The target is a nucleotidyltransferase family protein from Seleniivibrio.

Here is its sequence: MRFGLKEETIKAINSVFASYPQIEKAVIFGSRAKGNYREGSDIDICLFGNIDFVLLQNIEISLDALNLPYTIDLVVYDNIQNDELKEHVERVGVSFNITY

And here is our starting antibody Fv, with heavy (H:) and light (L:) chain residues numbered sequentially along each chain: VH: EVQLQQSGPELVQPGASVKISCKTSGYNFDHSIMHWVKQSHGKSLEWIGGINRLYGYTSYKQSFKDKATLTVDKSSSTAYMELNSLTSEDSAVYYCATRSFAYWGQGTLVTVSA VL: DILLTQSPAILSVSPGERVSFSCRASQSVNNFLHWFQQRINGSPRLLIEYATRLASGIPSRFSGSGSGTDFTLTINSVESEDIADYYCQQVLSDPLTFGSGTKLEIK

Modelled complex:
Amino acid sequence: MRFGLKEETIKAINSVFASYPQIEKAVIFGSRAKGNYREGSDIDICLFGNIDFVLLQNIEISLDALNLPYTIDLVVYDNIQNDELKEHVERVGVSFNITY
Amino acid sequence: EVQLQQSGPELVQPGASVKISCKTSGYNFDHSIMHWVKQSHGKSLEWIGGINRLYGYTSYKQSFKDKATLTVDKSSSTAYMELNSLTSEDSAVYYCATRSFAYWGQGTLVTVSA
Amino acid sequence: DILLTQSPAILSVSPGERVSFSCRASQSVNNFLHWFQQRINGSPRLLIEYATRLASGIPSRFSGSGSGTDFTLTINSVESEDIADYYCQQVLSDPLTFGSGTKLEIK
Repeated sequence: MRFGLKEETIKAINSVFASYPQIEKAVIFGSRAKGNYREGSDIDICLFGNIDFVLLQNIEISLDALNLPYTIDLVVYDNIQNDELKEHVERVGVSFNITY
Repeated sequence: EVQLQQSGPELVQPGASVKISCKTSGYNFDHSIMHWVKQSHGKSLEWIGGINRLYGYTSYKQSFKDKATLTVDKSSSTAYMELNSLTSEDSAVYYCATRSFAYWGQGTLVTVSA
Repeated sequence: DILLTQSPAILSVSPGERVSFSCRASQSVNNFLHWFQQRINGSPRLLIEYATRLASGIPSRFSGSGSGTDFTLTINSVESEDIADYYCQQVLSDPLTFGSGTKLEIK
């Protein structure tokens, strides 16, 4: 388990990301990256790449189709306007889409 | 059941502004995108833009970038579109729609006349 | 912008006939294409999502096919309640775009 998630959950989410070549990198942040999560905590993911508004929508819909018992919140790094959020992602973010 | 309720029709003068509301009721996710669509002359549909209701990000079709402003009020589950500097070409029905386009508001008629 | 060309502008058929609506994209949209119905004075109603998937609550007489640039909406046996305008929409690329529509009439 990583980030309080089963490896099957991580694999399912990364399979969706792999179907979108515009995603260059995915970074988990928030409580699951810090280790202070609760069982029902959101999965907060920051995506890097050439990801426009419509593509982000389609990624979200693909993740919803996994029917996971989690809320997955996506943000695109280049769209972050809030300095506190940007610093949080940079400070605590952990690579989510590591391939081995 | 998700329902989208839009504000009522607007009759406005050229040069004025109008703010259309779209209130969501029923089960919905705060991070869902809300789209806005213009239908001129009762025929063609034109995407105006969308807003991510969780993080507030917006995207606009280029032709609407200086015309429309999208906002949300999470506490009331209401999205807004403000149209500025109205001309007769802005007379249309305006719709809000959910992320998947499975749910649409009833439409708001905006009529711009002298 | 991705242009969607719908043809013909008007279809006239008899009740019970099979009818097909055409939508052609100026570049590939893969399967990122939706179909909508709009009755007079109504809001658009999602019929088909992602080229082929029947939306919730839509009668099985509706179906969608195609991928890439050429897409078809089919009504296997037209009913009087199907009198409406029909639109395709691409959802692959910003800005989202709609076709100009095809009007279905009953003879």

Nothing here is measured in a lab: every structure is computed, and every effect is judged from a predicted interface.

We begin with H:Ile33→Phe and H:Ser100→Leu, a change that seems to help predicted binding. In CDR-H1, the isoleucine rests on the target's helical Phe53 and Gln57, and the larger ring extends that contact to Leu56 and Glu60. In CDR-H3, the serine only grazes target Ile61, whereas leucine lies against both Ile61 and Gln57. The added nonpolar contact plausibly outweighs the loss of a salt bridge from H:Arg99 to target Glu60. We keep both mutations, and this mutant becomes the current lead.

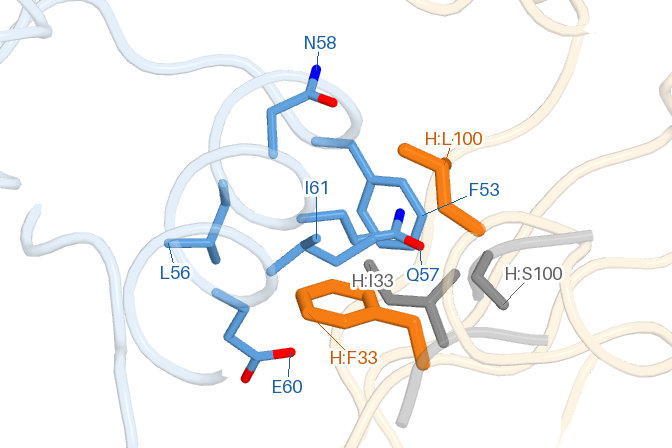
H:Ile33→Phe and H:Ser100→Leu near target Phe53, Gln57, Glu60 and Ile61, with old side chains gray, new ones orange and target residues blue. These views use one predicted model apiece and draw its polar contacts as dashes; only those that persist from model to model count as bonds in the text.

Next, L:Tyr50→Leu in CDR-L2 strongly disfavors binding in the prediction. The tyrosine hydrogen-bonds to target Asn58 and sits against Ile61. With leucine, which has neither ring nor hydroxyl, the antibody can no longer be placed reliably. This spot probably needs the tyrosine's reach and polar tip, so we leave it alone.

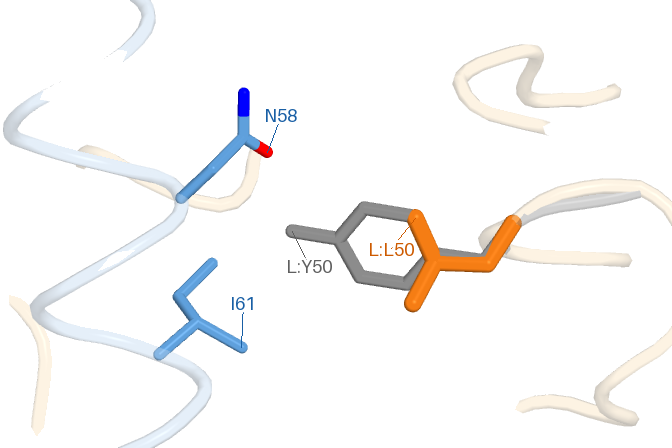
L:Tyr50→Leu, laid onto the earlier pose, with target Asn58 and Ile61.

As for H:His31→Phe with L:Asp94→Val, the binder is predicted to bind about as well as before. The histidine has no lasting partner, while phenylalanine reaches target Glu60 and Thr71. In CDR-L3, valine removes a negative charge from beside target Asp52 and touches Phe53 and Val54. That sounds attractive, yet the new contacts bring no net gain, and we keep the current lead.

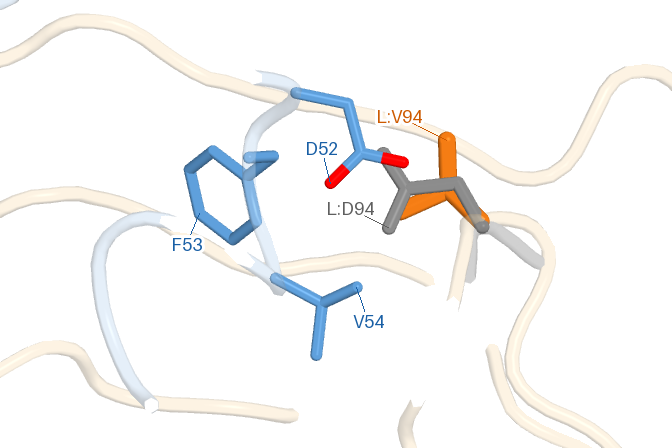
L:Asp94→Val with target Asp52, Phe53 and Val54.

The mutant with H:His35→Phe and H:Ser59→Arg is expected to grip the target far less tightly. Phenylalanine still meets target Phe53 and Gln57, but cannot make the histidine's hydrogen bond to Gln57. Arginine, like the serine, touches Phe53. Both replacements are larger, so crowding is a possibility, though we cannot say which does the damage. Neither is kept.

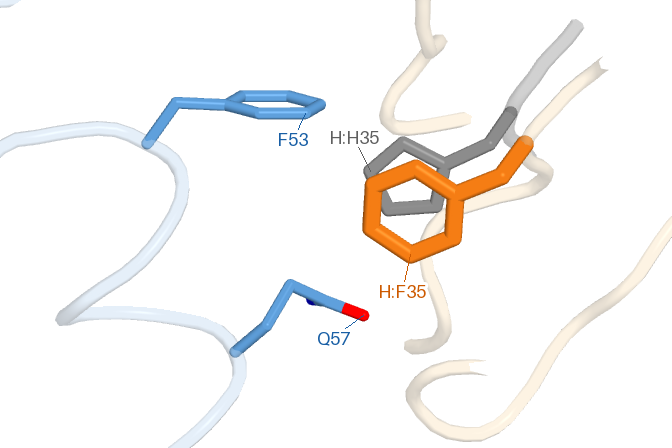
H:His35→Phe with target Phe53 and Gln57.

The L:Leu92→Phe and L:Asp94→Leu change seems to hurt predicted binding badly. In the current lead, these CDR-L3 residues lie by target Asp52, with the leucine also brushing Val54. The mutant has no dependable bound arrangement. Since valine at L:94 is tolerated, losing the charge is an unlikely explanation, and the extra bulk is a better suspect. We drop the pair.

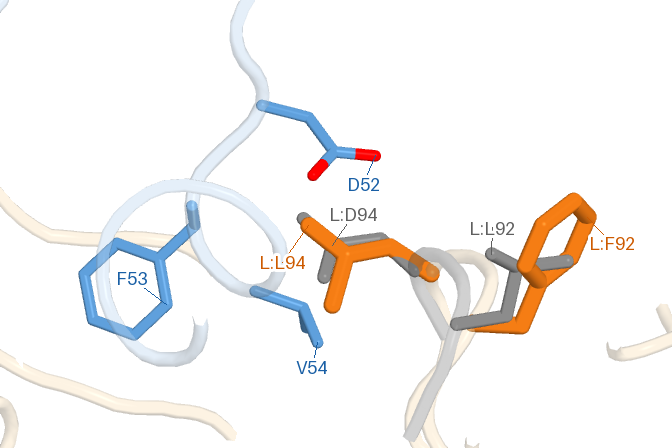
L:Leu92→Phe and L:Asp94→Leu, laid onto the earlier pose, with target Asp52, Phe53 and Val54.

Combining H:Phe33→His with H:Gly50→Phe strongly disfavors modelled binding. A smaller, polar ring replaces the one spanning target Phe53, Leu56, Gln57 and Glu60, and a large ring replaces a CDR-H2 glycine at the edge of Phe53. The model cannot settle on a complex. Poorer packing or a clash could be responsible, and we discard both mutations.

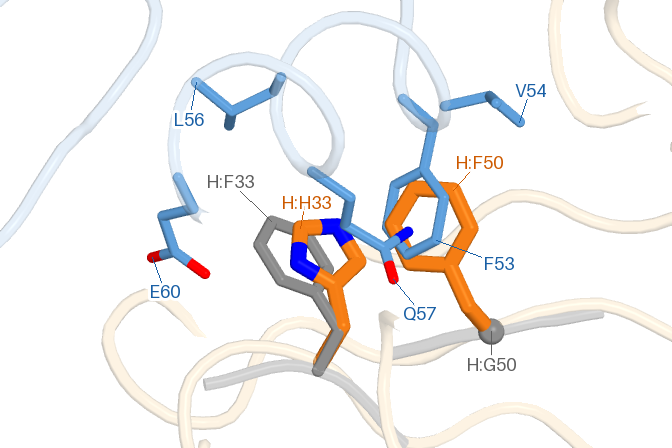
H:Phe33→His and H:Gly50→Phe, laid onto the earlier pose, with target Phe53, Leu56, Gln57 and Glu60.

With H:His35→Leu and H:Tyr57→Ala, the binder ends up with much the same predicted binding. Leucine stays against target Phe53 and Gln57 without the hydrogen bond, and alanine gives up the tyrosine's contact with target Asn79. Nearby, H:Trp47 picks up Phe53. Unless gains are masking losses, neither that hydrogen bond nor the tyrosine is essential. The current lead stands.

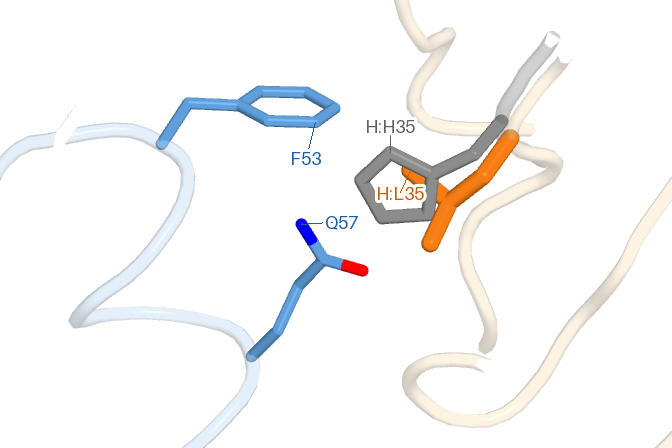
H:His35→Leu with target Phe53 and Gln57.

The form carrying L:Phe32→Ser and L:Tyr50→Leu has a far weaker predicted grip. Both original rings lie against target Asn58, and without them no trustworthy complex emerges. The leucine is just this damaging on its own, so we learn little about the serine in CDR-L1. Both rings stay.

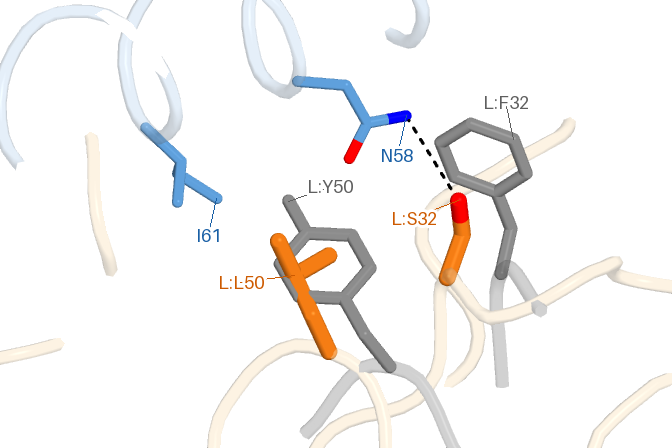
L:Phe32→Ser and L:Tyr50→Leu with target Asn58 and Ile61.

Now H:Tyr55→Ala with H:Tyr57→Ser, which seems to hurt predicted binding. In CDR-H2, H:Tyr55 covers the target's Val75 and Leu85, whereas alanine only skims Val75 and Gln81. The serine likewise keeps just a trace of the Asn79 contact. Because an earlier mutant tolerates losing H:Tyr57, the uncovered hydrophobic patch at Val75 and Leu85 is the likelier cause. We retain both tyrosines.

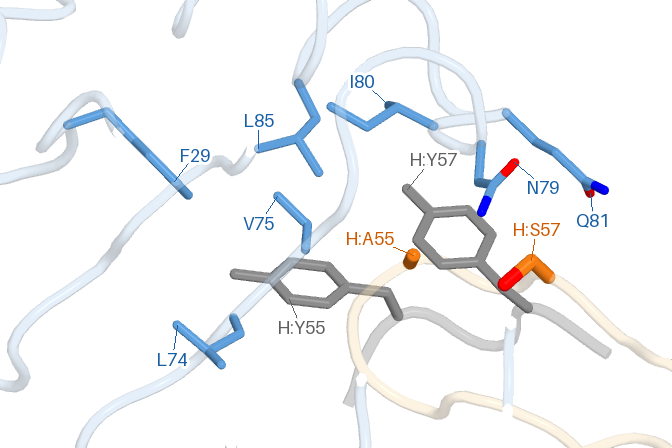
H:Tyr55→Ala and H:Tyr57→Ser with target Val75, Asn79, Gln81 and Leu85.

On its own, H:Leu100→Gly has a neutral influence on predicted binding. Glycine gives up nearly all of the leucine's contact with target Gln57 and Ile61, at no evident cost. That hints that H:Phe33 supplies most of our first gain, although we never see that mutation alone. The leucine remains in the current lead.

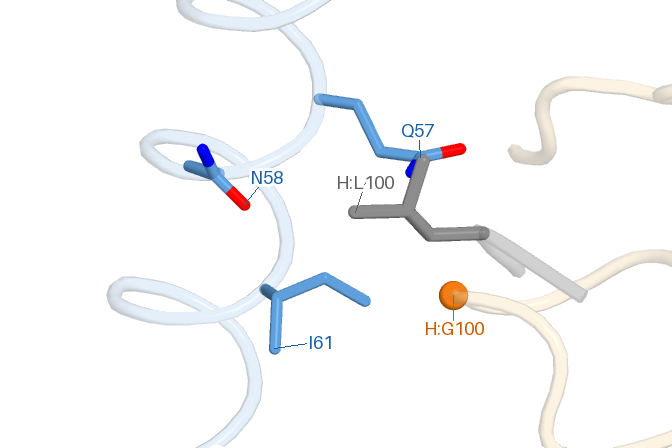
H:Leu100→Gly with target Gln57, Asn58 and Ile61.

As for H:Phe29→Tyr with H:Arg99→Lys, computed binding is about what it was. Neither ring at H:29 engages the target. The arginine touches target Ile61 and forms a salt bridge with Asp64, while lysine loses both and only brushes Gln57. So that salt bridge appears to contribute little, and we move on without either mutation.

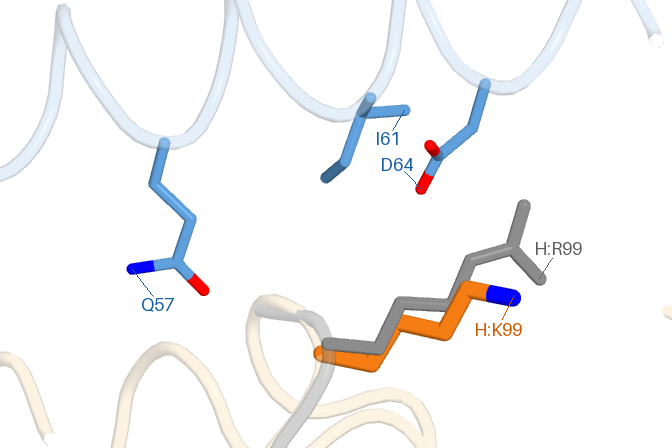
H:Arg99→Lys with target Gln57, Ile61 and Asp64.

The H:His35→Thr form is predicted to grip the target more tightly. Notice that threonine makes less contact: it loses the hydrogen bond to target Gln57 and hardly reaches Gln57 or Phe53. Over on the light chain, however, L:Asp94 now rests against Phe53 and hydrogen-bonds to its backbone. Perhaps a smaller residue lets the target helix settle better between the chains, which would fit the lack of gain in the leucine and phenylalanine mutants. This becomes the current lead.

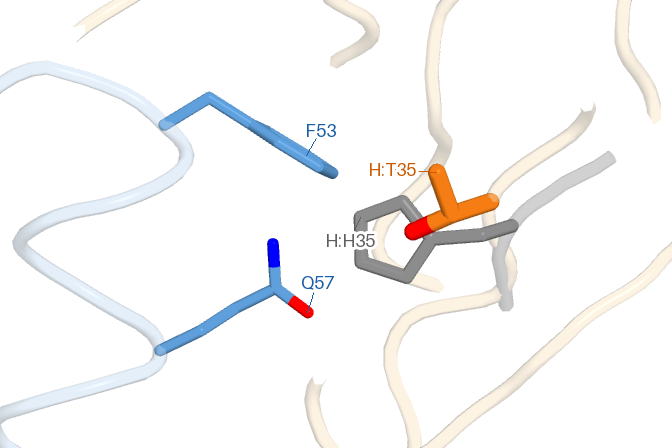
H:His35→Thr with target Phe53 and Gln57.

The H:Ile51→Pro and L:Leu96→Val change seems to do nothing to predicted binding. Proline, like isoleucine, is only marginally in touch with target Phe53. Valine preserves the leucine's hydrophobic contact with target Val54, which L:Val91 now joins, while H:Arg99 slips off Ile61. Either aliphatic residue apparently serves at L:96, and the current lead is unchanged.

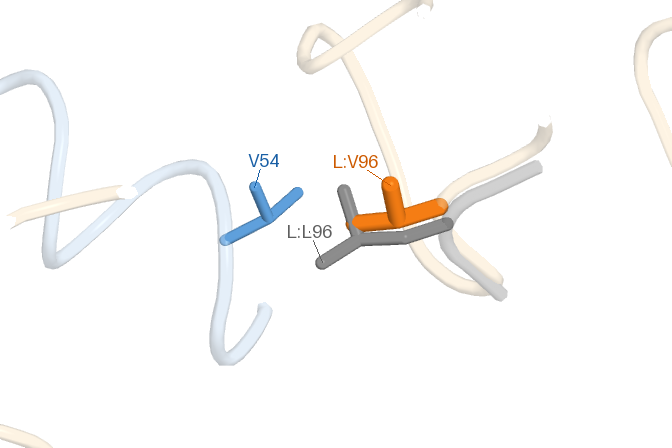
L:Leu96→Val with target Val54.

H:Ser59→Gly, on the flank of CDR-H2, strongly disfavors predicted binding. The serine sits against target Phe53, and with glycine we get no reliable placement of the antibody. So small a contact hardly explains so large a loss, and added backbone flexibility may play a part. Recall that the arginine mutant also fares badly, so serine may simply be the size that fits. It stays.

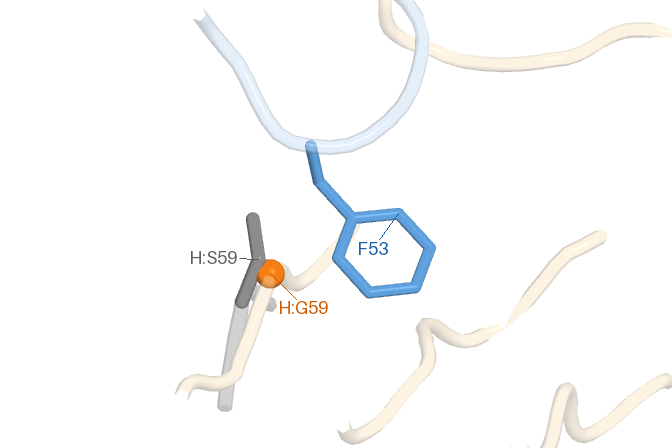
H:Ser59→Gly with target Phe53.

With H:Ser32→Asn and H:Asn52→Gln, the binder ends up binding better in the model. At H:32, a serine with no regular partner becomes an asparagine that just reaches target Glu60. In CDR-H2, the original asparagine only grazes Phe53, but glutamine, one methylene longer, hydrogen-bonds to the backbone of Leu74 in a target strand. That bond is the more persuasive explanation, though the two mutations are not separated. Both go into the current lead.

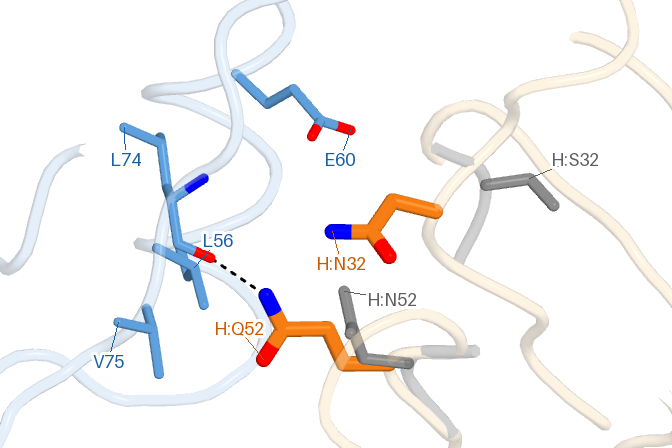
H:Ser32→Asn and H:Asn52→Gln with target Glu60, Leu74 and Val75.

The mutant with H:Asp30→Asn and L:Leu92→Asn is expected to grip just as tightly. The CDR-H1 residue loses its charge and a faint contact with target Thr71. At L:92, asparagine lets go of target Asp52 and still skims Val54. These look like peripheral contacts, and we adopt neither mutation.

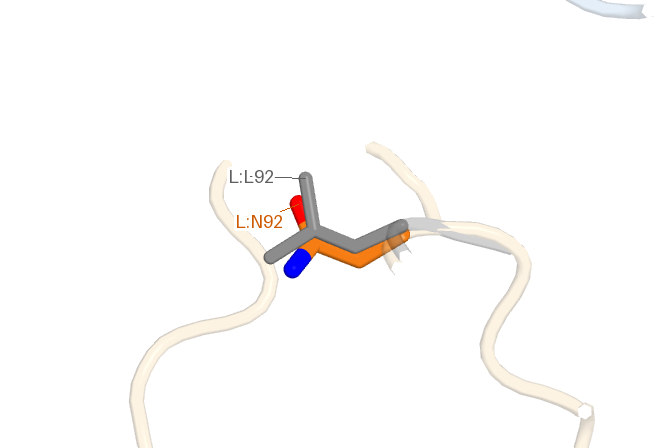
L:Leu92→Asn, with no target residue close enough to be drawn.

Pairing H:Asp30→Asn with H:Met34→Val seems to leave predicted binding where it is. The passing contact with target Thr71 disappears again, as does the methionine's with Phe53. There is probably little to lose at either position, and we stay with the current lead.

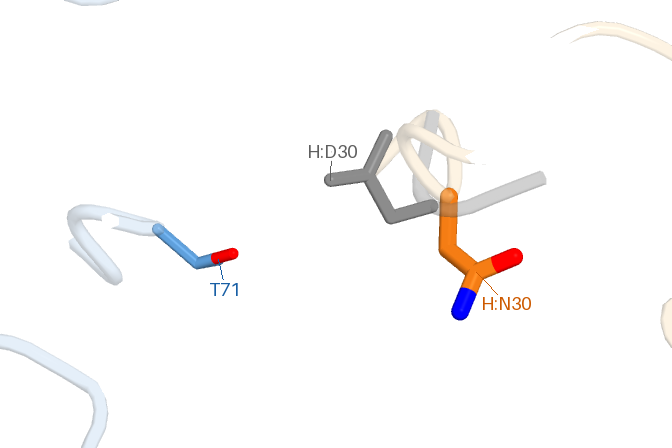
H:Asp30→Asn with target Thr71.

L:Leu92→Asn alone has a neutral influence on modelled binding. Where leucine brushes target Asp52 and Val54, asparagine brushes only Val54. This position evidently does not need a hydrophobic side chain, but the swap gains nothing, and we do not carry it forward.

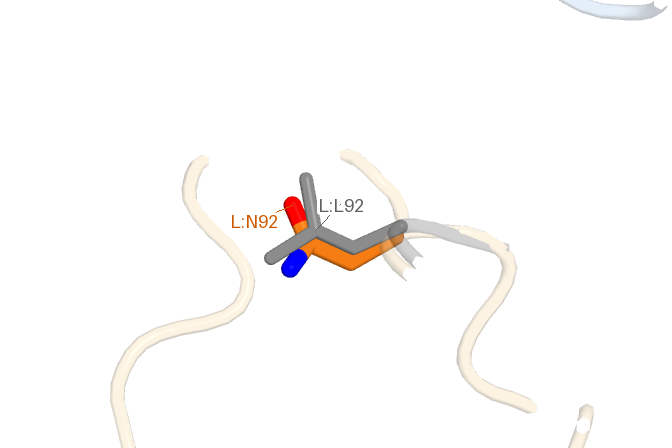
L:Leu92→Asn, with no target residue near enough to appear.

That leaves the current lead as our best design, carrying H:Ser32→Asn, H:Ile33→Phe, H:His35→Thr, H:Asn52→Gln and H:Ser100→Leu. Its interface is modelled with confidence, and it is predicted to bind far better than the starting antibody.

Here is its sequence: VH: EVQLQQSGPELVQPGASVKISCKTSGYNFDHNFMTWVKQSHGKSLEWIGGIQRLYGYTSYKQSFKDKATLTVDKSSSTAYMELNSLTSEDSAVYYCATRLFAYWGQGTLVTVSA VL: DILLTQSPAILSVSPGERVSFSCRASQSVNNFLHWFQQRINGSPRLLIEYATRLASGIPSRFSGSGSGTDFTLTINSVESEDIADYYCQQVLSDPLTFGSGTKLEIK

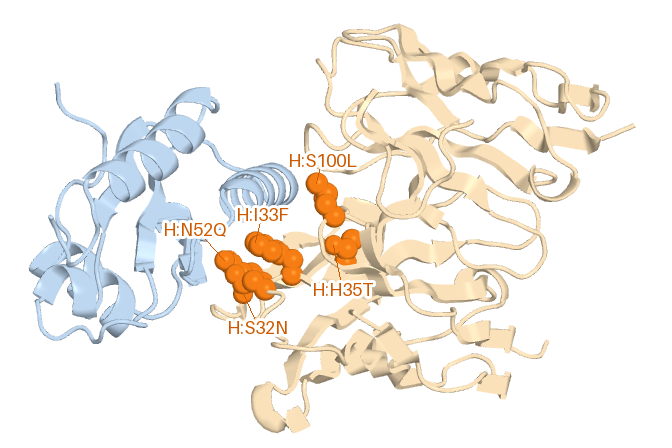
The whole final complex, with the target pale blue, the binder pale orange and the side chains that differ from the start as orange spheres.

So what does this target want? The predictions favor a binder that covers the helical surface from the target's Phe53 to Ile61. Around Phe53, they favor a nonpolar aromatic ring at H:33, a small threonine at H:35 and serine at H:59. At target Asn58, they favor tyrosine at L:50, with its ring and hydroxyl, supported by L:Phe32 and a backbone hydrogen bond from L:Val91. Target Val54 takes an aliphatic residue at L:96. Along the target's strand, the preferred design has glutamine at H:52 to reach the Leu74 backbone, and tyrosine at H:55 to cover Val75 and nearby Leu85.

The predictions are largely indifferent to the salt bridge from H:Arg99, the leucine at H:100 and modest changes at H:30 and L:92, and they tolerate L:Asp94 beside target Asp52 despite the like charges. They warn most clearly against leucine at L:50 and glycine at H:59. From paired mutations, and so with less certainty, they also warn against trimming H:Tyr55 and against adding bulk around the target's Phe53 and Val54 at H:35, H:50, H:59, L:92 or L:94.